How does a binder hold a patch where an acidic side chain, polar groups and greasy residues sit side by side? It has to cover the oily surface without stranding a charge or a hydrogen-bonding group. That is the problem near the N-terminus of replication protein A from Methanococcus maripaludis, and the binder here is a nanobody. Every structure and binding verdict below comes from computation, not measurement.

The target sequence is: MNYKISELMPNLSGTINAEVVAAYPKKEFSRKDGTKGQLKSLFLKDDTGSIRGTLWNELADFEVKKGDIAEVSGYVKQGYSGLEISVDNIGIIEKSLEHHHHHH

The starting nanobody is: QVQLQESGGGLVQAGGSLRLSCAASGSTSRIRAMGWYRQAPGKQRELVAVIVSSGTDYADSVKGRFTISRDNAKNTVYLQMDSLRPEDTAVYYCNALVLGVEPVNYWGQGTQVTVSS

Computed backbone of the complex, before any changes:
Amino acid sequence: MNYKISELMPNLSGTINAEVVAAYPKKEFSRKDGTKGQLKSLFLKDDTGSIRGTLWNELADFEVKKGDIAEVSGYVKQGYSGLEISVDNIGIIEKSLEHHHHHH
Amino acid sequence: QVQLQESGGGLVQAGGSLRLSCAASGSTSRIRAMGWYRQAPGKQRELVAVIVSSGTDYADSVKGRFTISRDNAKNTVYLQMDSLRPEDTAVYYCNALVLGVEPVNYWGQGTQVTVSS
Repeated sequence: MNYKISELMPNLSGTINAEVVAAYPKKEFSRKDGTKGQLKSLFLKDDTGSIRGTLWNELADFEVKKGDIAEVSGYVKQGYSGLEISVDNIGIIEKSLEHHHHHH
Repeated sequence: QVQLQESGGGLVQAGGSLRLSCAASGSTSRIRAMGWYRQAPGKQRELVAVIVSSGTDYADSVKGRFTISRDNAKNTVYLQMDSLRPEDTAVYYCNALVLGVEPVNYWGQGTQVTVSS
């Protein structure tokens, strides 16, 4: 089911269509068992609100940039600063409406 | 503020049905979403069903057996539970998401549902 961001509730699994307001650099982390993981944080918005999203492990390699319109599916959890979405699937619906090809 | 009162829990045999009700009172005009959660002994609380302006959604474990609905005139949300199984045994909590400067979730006290085999 597609949700508006302002409709998200704790422990909900769902899909949003959102603009990527920011895509932060990929980060590595160490787990308790000594293995490495990676993540990429996104800041997402629609016409009703905004939410932070996290792309875990192999999803952190997904190419996404500011201005993309994305379909994001995942699990909503209560984070330190409010609700967050732990992303389990992402796709680009639309590249930025303005192509920033400023070679000319 | 918003207060939530659940009712309709009880003991039922497997395959049976129950209907839970959650009456909302207080400042209900800013309710954005309502839902049912459940918590079984020794388990984390899980979402069961949600009703928002865009529609309804369900946990996979209850799809096709449970139906959430709302009577806006009574500020009441319902959970119709059919084909009940022993694993549905839990305390069921109503939740309302209320918009304001920051969104706030309000919880009811819970109602026990026990499904015997």

Numbering runs sequentially along each chain, with no antibody scheme. Each candidate puts mutations into the binder and is compared with the baseline, the best design so far.

Is Arg32 to Asp a predicted gain, a loss or neutral for binding? A loss, so the baseline stays. In CDR1, Arg32 hydrogen-bonds to the target's Ser6 and lies against its Glu7. With Asp, the model finds no reliable placement for the binder, perhaps because two neighbouring acids repel.

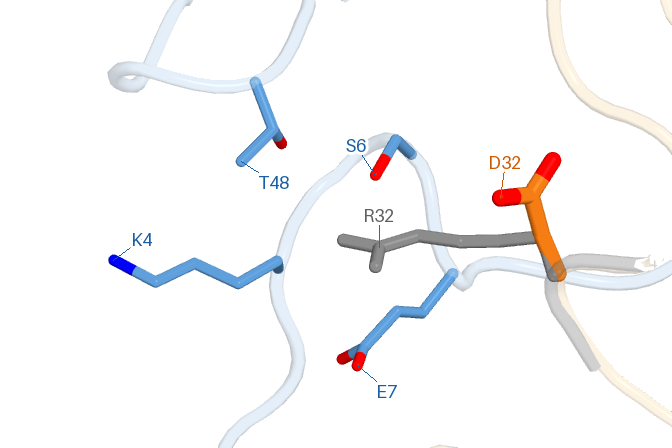
Arg32 to Asp on the baseline's pose near Ser6 and Glu7, with the old side chain gray, the new one orange and target residues blue. These views use one predicted model apiece and draw its polar contacts as dashes; a bond that most other predictions lack is treated as absent in the text.

Would Glu102 to Pro strengthen the modelled grip? No, it stays roughly where it was, and the mutation is set aside. Neither residue makes lasting contact with the target from this CDR3 position.

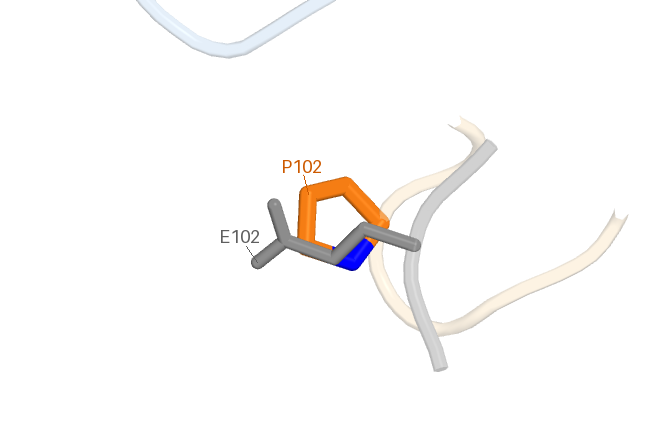
Glu102 to Pro, with no target residue close enough to draw.

With Arg32 to Gln and Val52 to Pro, is the binder predicted to be less sticky? Yes, and both are dropped. Arg32 meets the target's Ser6 and Glu7, while Val52 in CDR2 rests on Glu7. The candidate has no dependable pose. Gln removes a charge and Pro constrains the backbone, so either could be responsible.

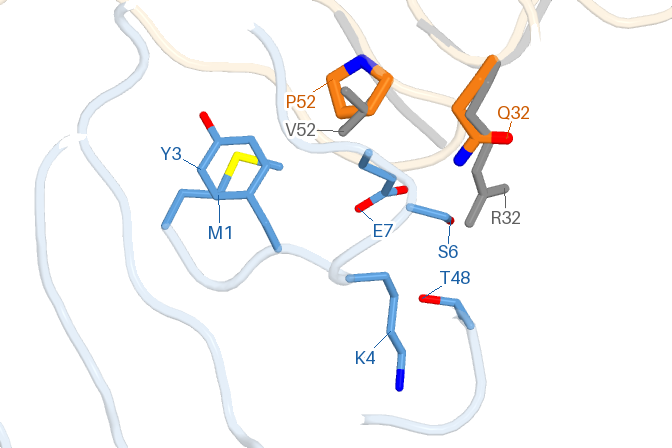
Arg32 to Gln and Val52 to Pro on the baseline's pose, near target Tyr3, Ser6 and Glu7.

Is predicted complex formation favoured or disfavoured by Asn95 to Met? Disfavoured, so Asn stays. This CDR3 residue sits against the target's Met9, and the candidate's placement becomes uncertain. Greasiness alone is evidently insufficient; the long, flexible chain may fit poorly.

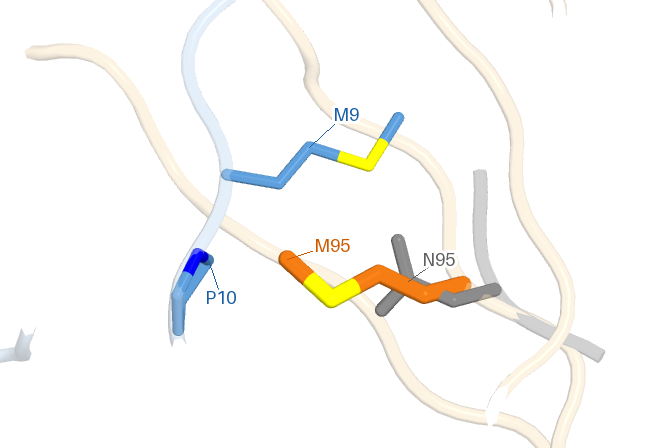
Asn95 to Met beside target Met9 and Pro10.

Does Met34 to Tyr improve predicted binding? Yes, and it enters the baseline. Both CDR1 residues only graze the target's Met9, while the binder's Tyr37 loses its packing on Met9 and Asp57 its packing on Tyr3. The contacts do not explain the gain.

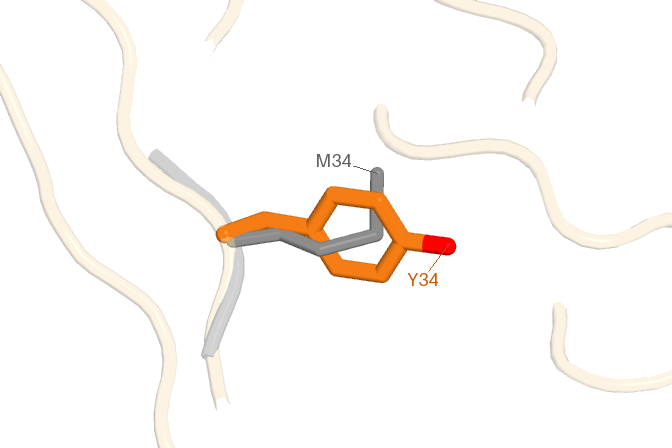
Met34 to Tyr, with no target residue within drawing range.

Does Gly55 to Arg count as a gain, a loss or neutral in the binding prediction? Neutral, and it is not kept. Gly55 in CDR2 hardly reaches the target's Met1, whereas Arg lies against it and hydrogen-bonds to the backbone of Asn2. The binder's Val52 loses contact with Tyr3, which may cancel the benefit.

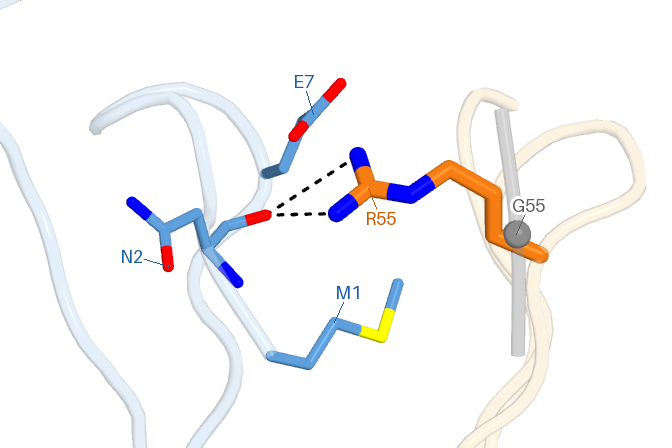
Gly55 to Arg near target Met1, Asn2 and Glu7.

Would Arg32 to Tyr with Leu97 to Tyr tighten the predicted grip? No, it weakens greatly, and neither is retained. In this baseline Arg32 bonds to the target's Ser6 and forms a salt bridge with Glu7, while Leu97 in CDR3 rests on Glu7 and Met9. No trustworthy pose emerges. Lost charge or crowding by either ring could be the cause.

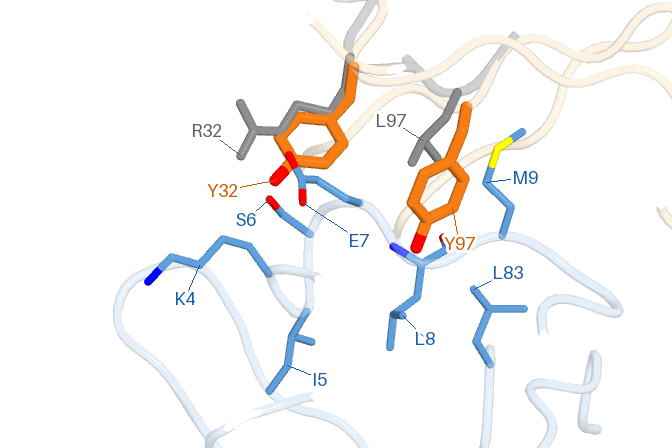
Arg32 to Tyr and Leu97 to Tyr on the baseline's pose, around target Ser6, Glu7 and Met9.

Does Asn95 to Leu make the modelled binder less sticky? No, stickier, and this becomes the baseline. Leu keeps the contact with the target's Met9, and the binder's Tyr37 and Val50 now close around Met9 too, though Asn105 stops packing on Pro10. Leu has roughly Asn's shape without its polar amide, so it probably completes a greasy pocket that the longer Met does not fit.

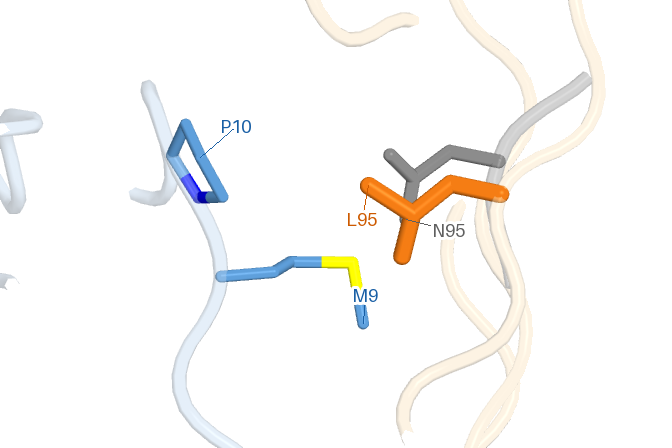
Asn95 to Leu beside target Met9 and Pro10.

Does the model favour complex formation with Leu97 to Phe? It strongly disfavours it, so Leu remains. Leu97 leans on the target's Glu7, but Phe lies on Met9 and Pro10 instead. The binder's Leu95 loses Met9, Arg32 its packing on Glu7, and Val52 its contact with Met1. The ring seems to wedge in and displace better contacts.

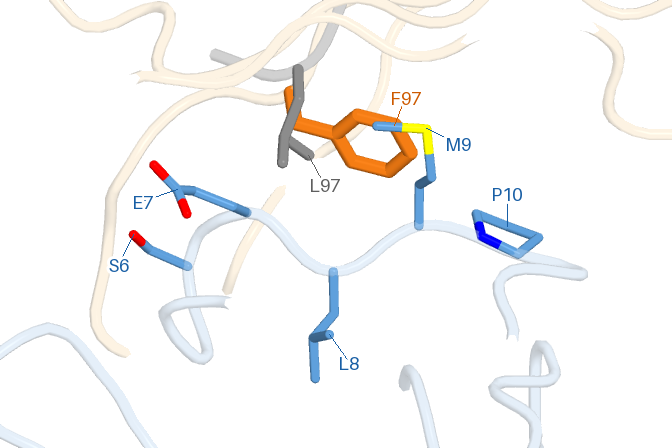
Leu97 to Phe along target Ser6 through Pro10.

Is Gly35 to Asp a predicted improvement in binding? No, a large regression, and it is discarded. Gly35 in CDR1 just brushes the target's Met9, and with Asp the pose is unresolved. A side chain here may crowd the pocket, and a charged one would be costly to bury.

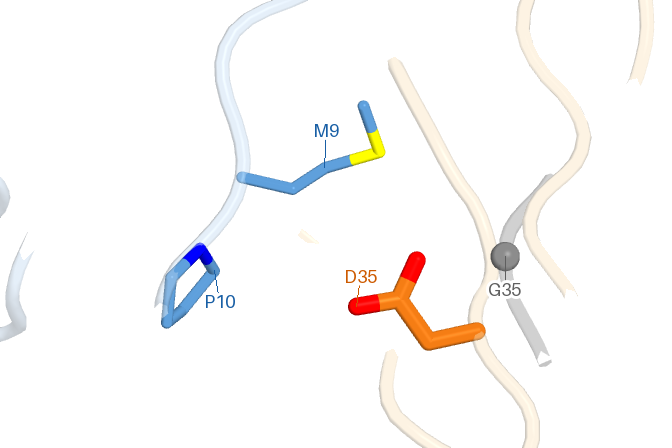
Gly35 to Asp near target Met9 and Pro10.

Are Ser54 to Asn and Leu99 to Met together a computed gain, a loss or neutral? Neutral, leaving the baseline unchanged. In CDR2, Ser54 skims the target's Met1, Asn2 and Glu7, while its replacement hydrogen-bonds to the backbone of Asn2. In CDR3, Met99 gives up Leu's faint touch on Ser6. A bond at the rim may add little, since water can supply one too.

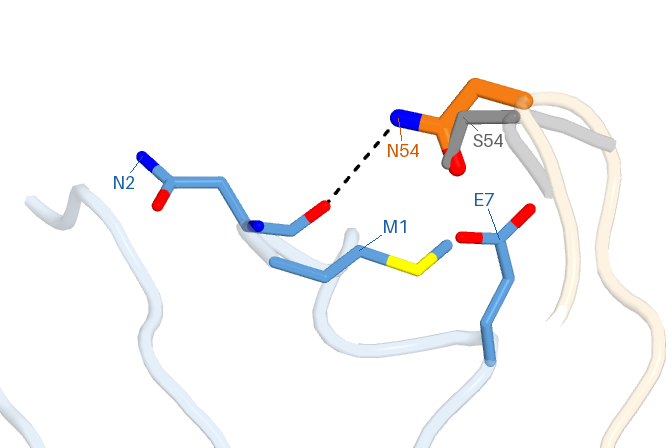
Ser54 to Asn near target Met1, Asn2 and Glu7.

Would Leu95 to Trp strengthen the expected grip? No, it weakens sharply, and Leu stays. Leu95 fits against the target's Met9, whereas the Trp candidate has no convincing placement. The double ring probably fills space that Met9 needs.

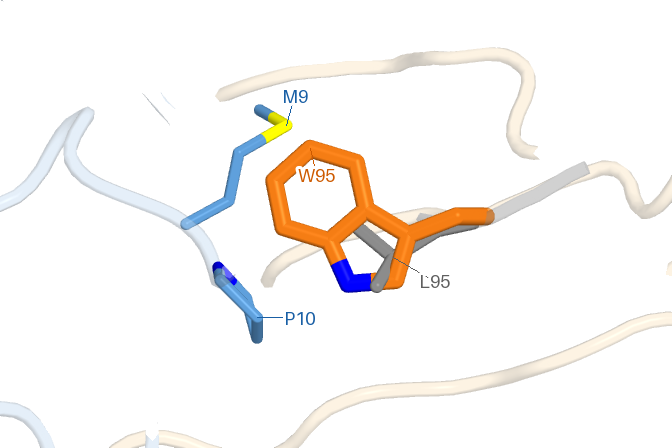
Leu95 to Trp on the baseline's pose, beside target Met9 and Pro10.

With Val52 to Pro and Gly55 to Lys, does predicted stickiness fall? Yes, steeply, and both are rejected. Val52 touches the target's Met1, Tyr3 and Glu7, and Gly55 grazes Met1; after the mutations the pose is uncertain. Both candidates containing Pro52 fare worse, which hints at a distorted CDR2, but neither isolates it.

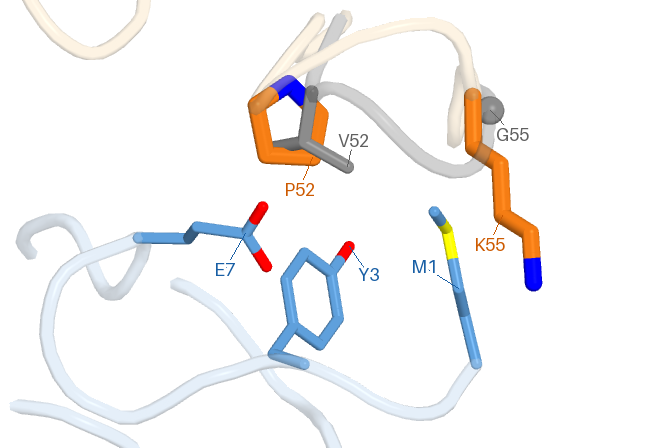
Val52 to Pro and Gly55 to Lys near target Met1, Tyr3 and Glu7.

Is the modelled complex favoured or disfavoured by Gly55 to Leu with Asp57 to Glu? Heavily disfavoured, so the baseline holds. Gly55 sits at the edge of the target's Met1, and Asp57, also in CDR2, hydrogen-bonds to Tyr3. The candidate finds no settled pose. The longer acid may overshoot Tyr3, or Leu may disturb the loop.

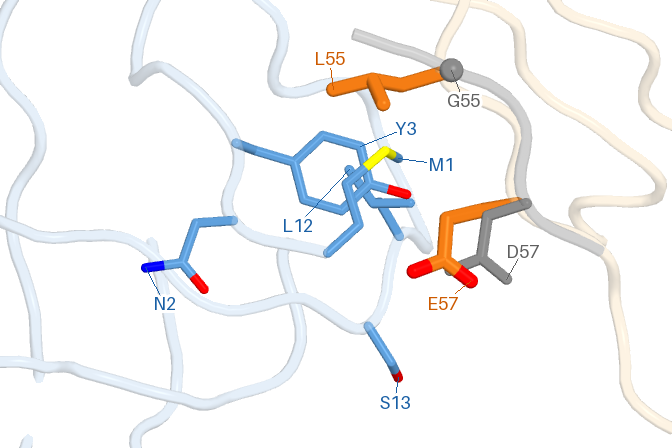
Gly55 to Leu and Asp57 to Glu on the baseline's pose, near target Met1, Tyr3 and Leu12.

Do Glu102 to Pro and Asn105 to Ser improve computed binding? Yes, and both are carried forward. Position 102 has no steady contact before or after, and Ser105 in CDR3 gives up Asn's slight touch on the target's Pro10 and Gln78. The contacts offer no explanation. Pro102 alone was neutral on an earlier baseline, so the gain may come from Ser105 or the combination.

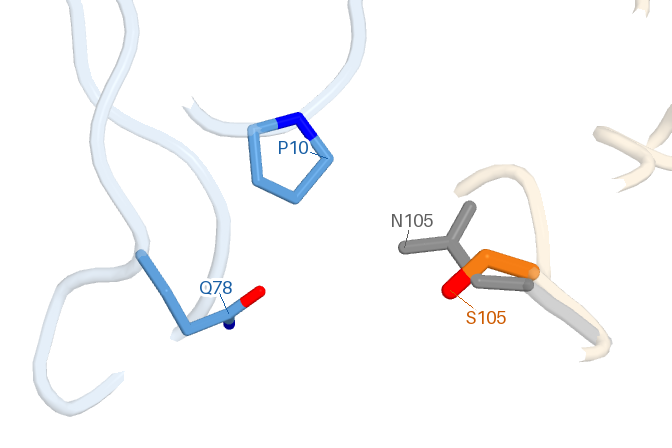
Asn105 to Ser near target Pro10 and Gln78.

Is Val52 to Leu a gain, a loss or neutral for predicted binding? A loss, so Val stays. Both touch the target's Met1, Tyr3 and Glu7. The binder's Arg45 gains a backbone hydrogen bond to Asn11 and Asp57 gains contact with Met1, but Ser53 loses its hydrogen bonds to Glu7. The larger side chain may nudge CDR2 away from that acid.

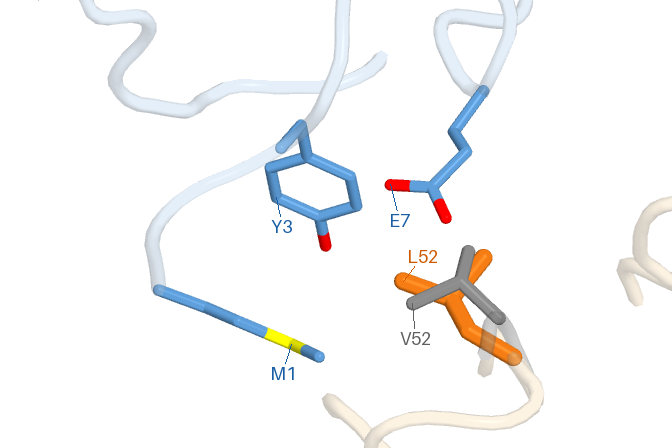
Val52 to Leu against target Met1, Tyr3 and Glu7.

Would Leu97 to Gly strengthen the predicted grip? Yes, and it joins the baseline. Gly gives up Leu's contact with the target's Glu7, and the binder's Arg32 loses its hydrogen bond to Ser6 and its packing and salt bridge with Glu7. In exchange, Arg32 rests on Ser6, Ala33 on Glu7 and Leu95 on Pro10. Removing bulk may let the surfaces settle together, consistent with the setback from Phe.

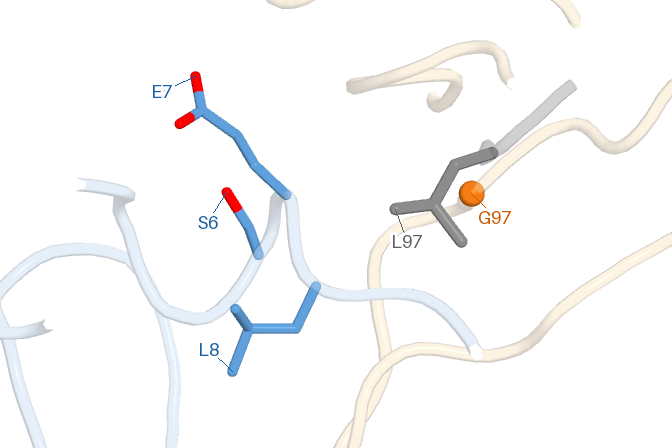
Leu97 to Gly near target Ser6, Glu7 and Leu8.

The best design carries Tyr34, Leu95, Gly97, Pro102 and Ser105. It has a confidently modelled interface and is predicted to bind far better than the start.

Its sequence is: QVQLQESGGGLVQAGGSLRLSCAASGSTSRIRAYGWYRQAPGKQRELVAVIVSSGTDYADSVKGRFTISRDNAKNTVYLQMDSLRPEDTAVYYCLAGVLGVPPVSYWGQGTQVTVSS

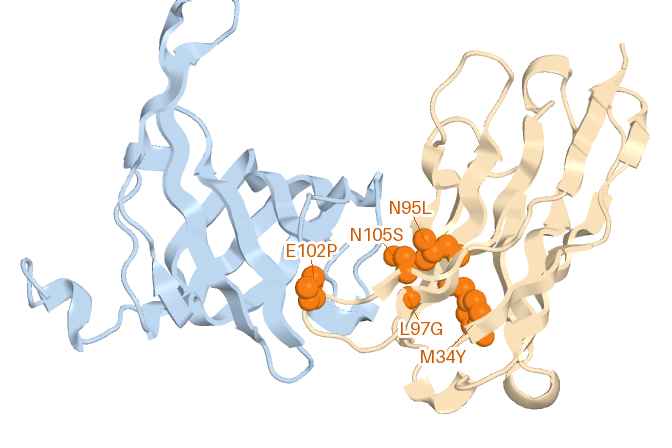
The final complex, with the target pale blue, the binder pale orange and the mutated side chains as orange spheres.

What does this target want from a binder? The predictions favour a snug, greasy cradle for its Met9 and Pro10, formed by the binder's Leu95, Val50 and framework Tyr37, which also hydrogen-bonds to Pro10's backbone. Framework Leu47 covers the target's Asn11 and Leu12. The target's Glu7 suits a hydrogen-bond donor, Ser53, flanked by compact Ala33 and Val52, the latter also touching Tyr3. Arg32 rests on the target's Ser6, and its salt bridge appears dispensable. In CDR3, Pro102 lies on the target's Gly82 and Leu83, and Pro103 on Ile5 and Ser6.

The predictions also favour Gly at binder position 97 and, less explicably, Tyr at 34. They argue against acids at 32 or 35, long or bulky residues at 95, rings at 97, and Leu or possibly Pro at 52. Extra hydrogen bonds to the target's Asn2 bring no evident benefit.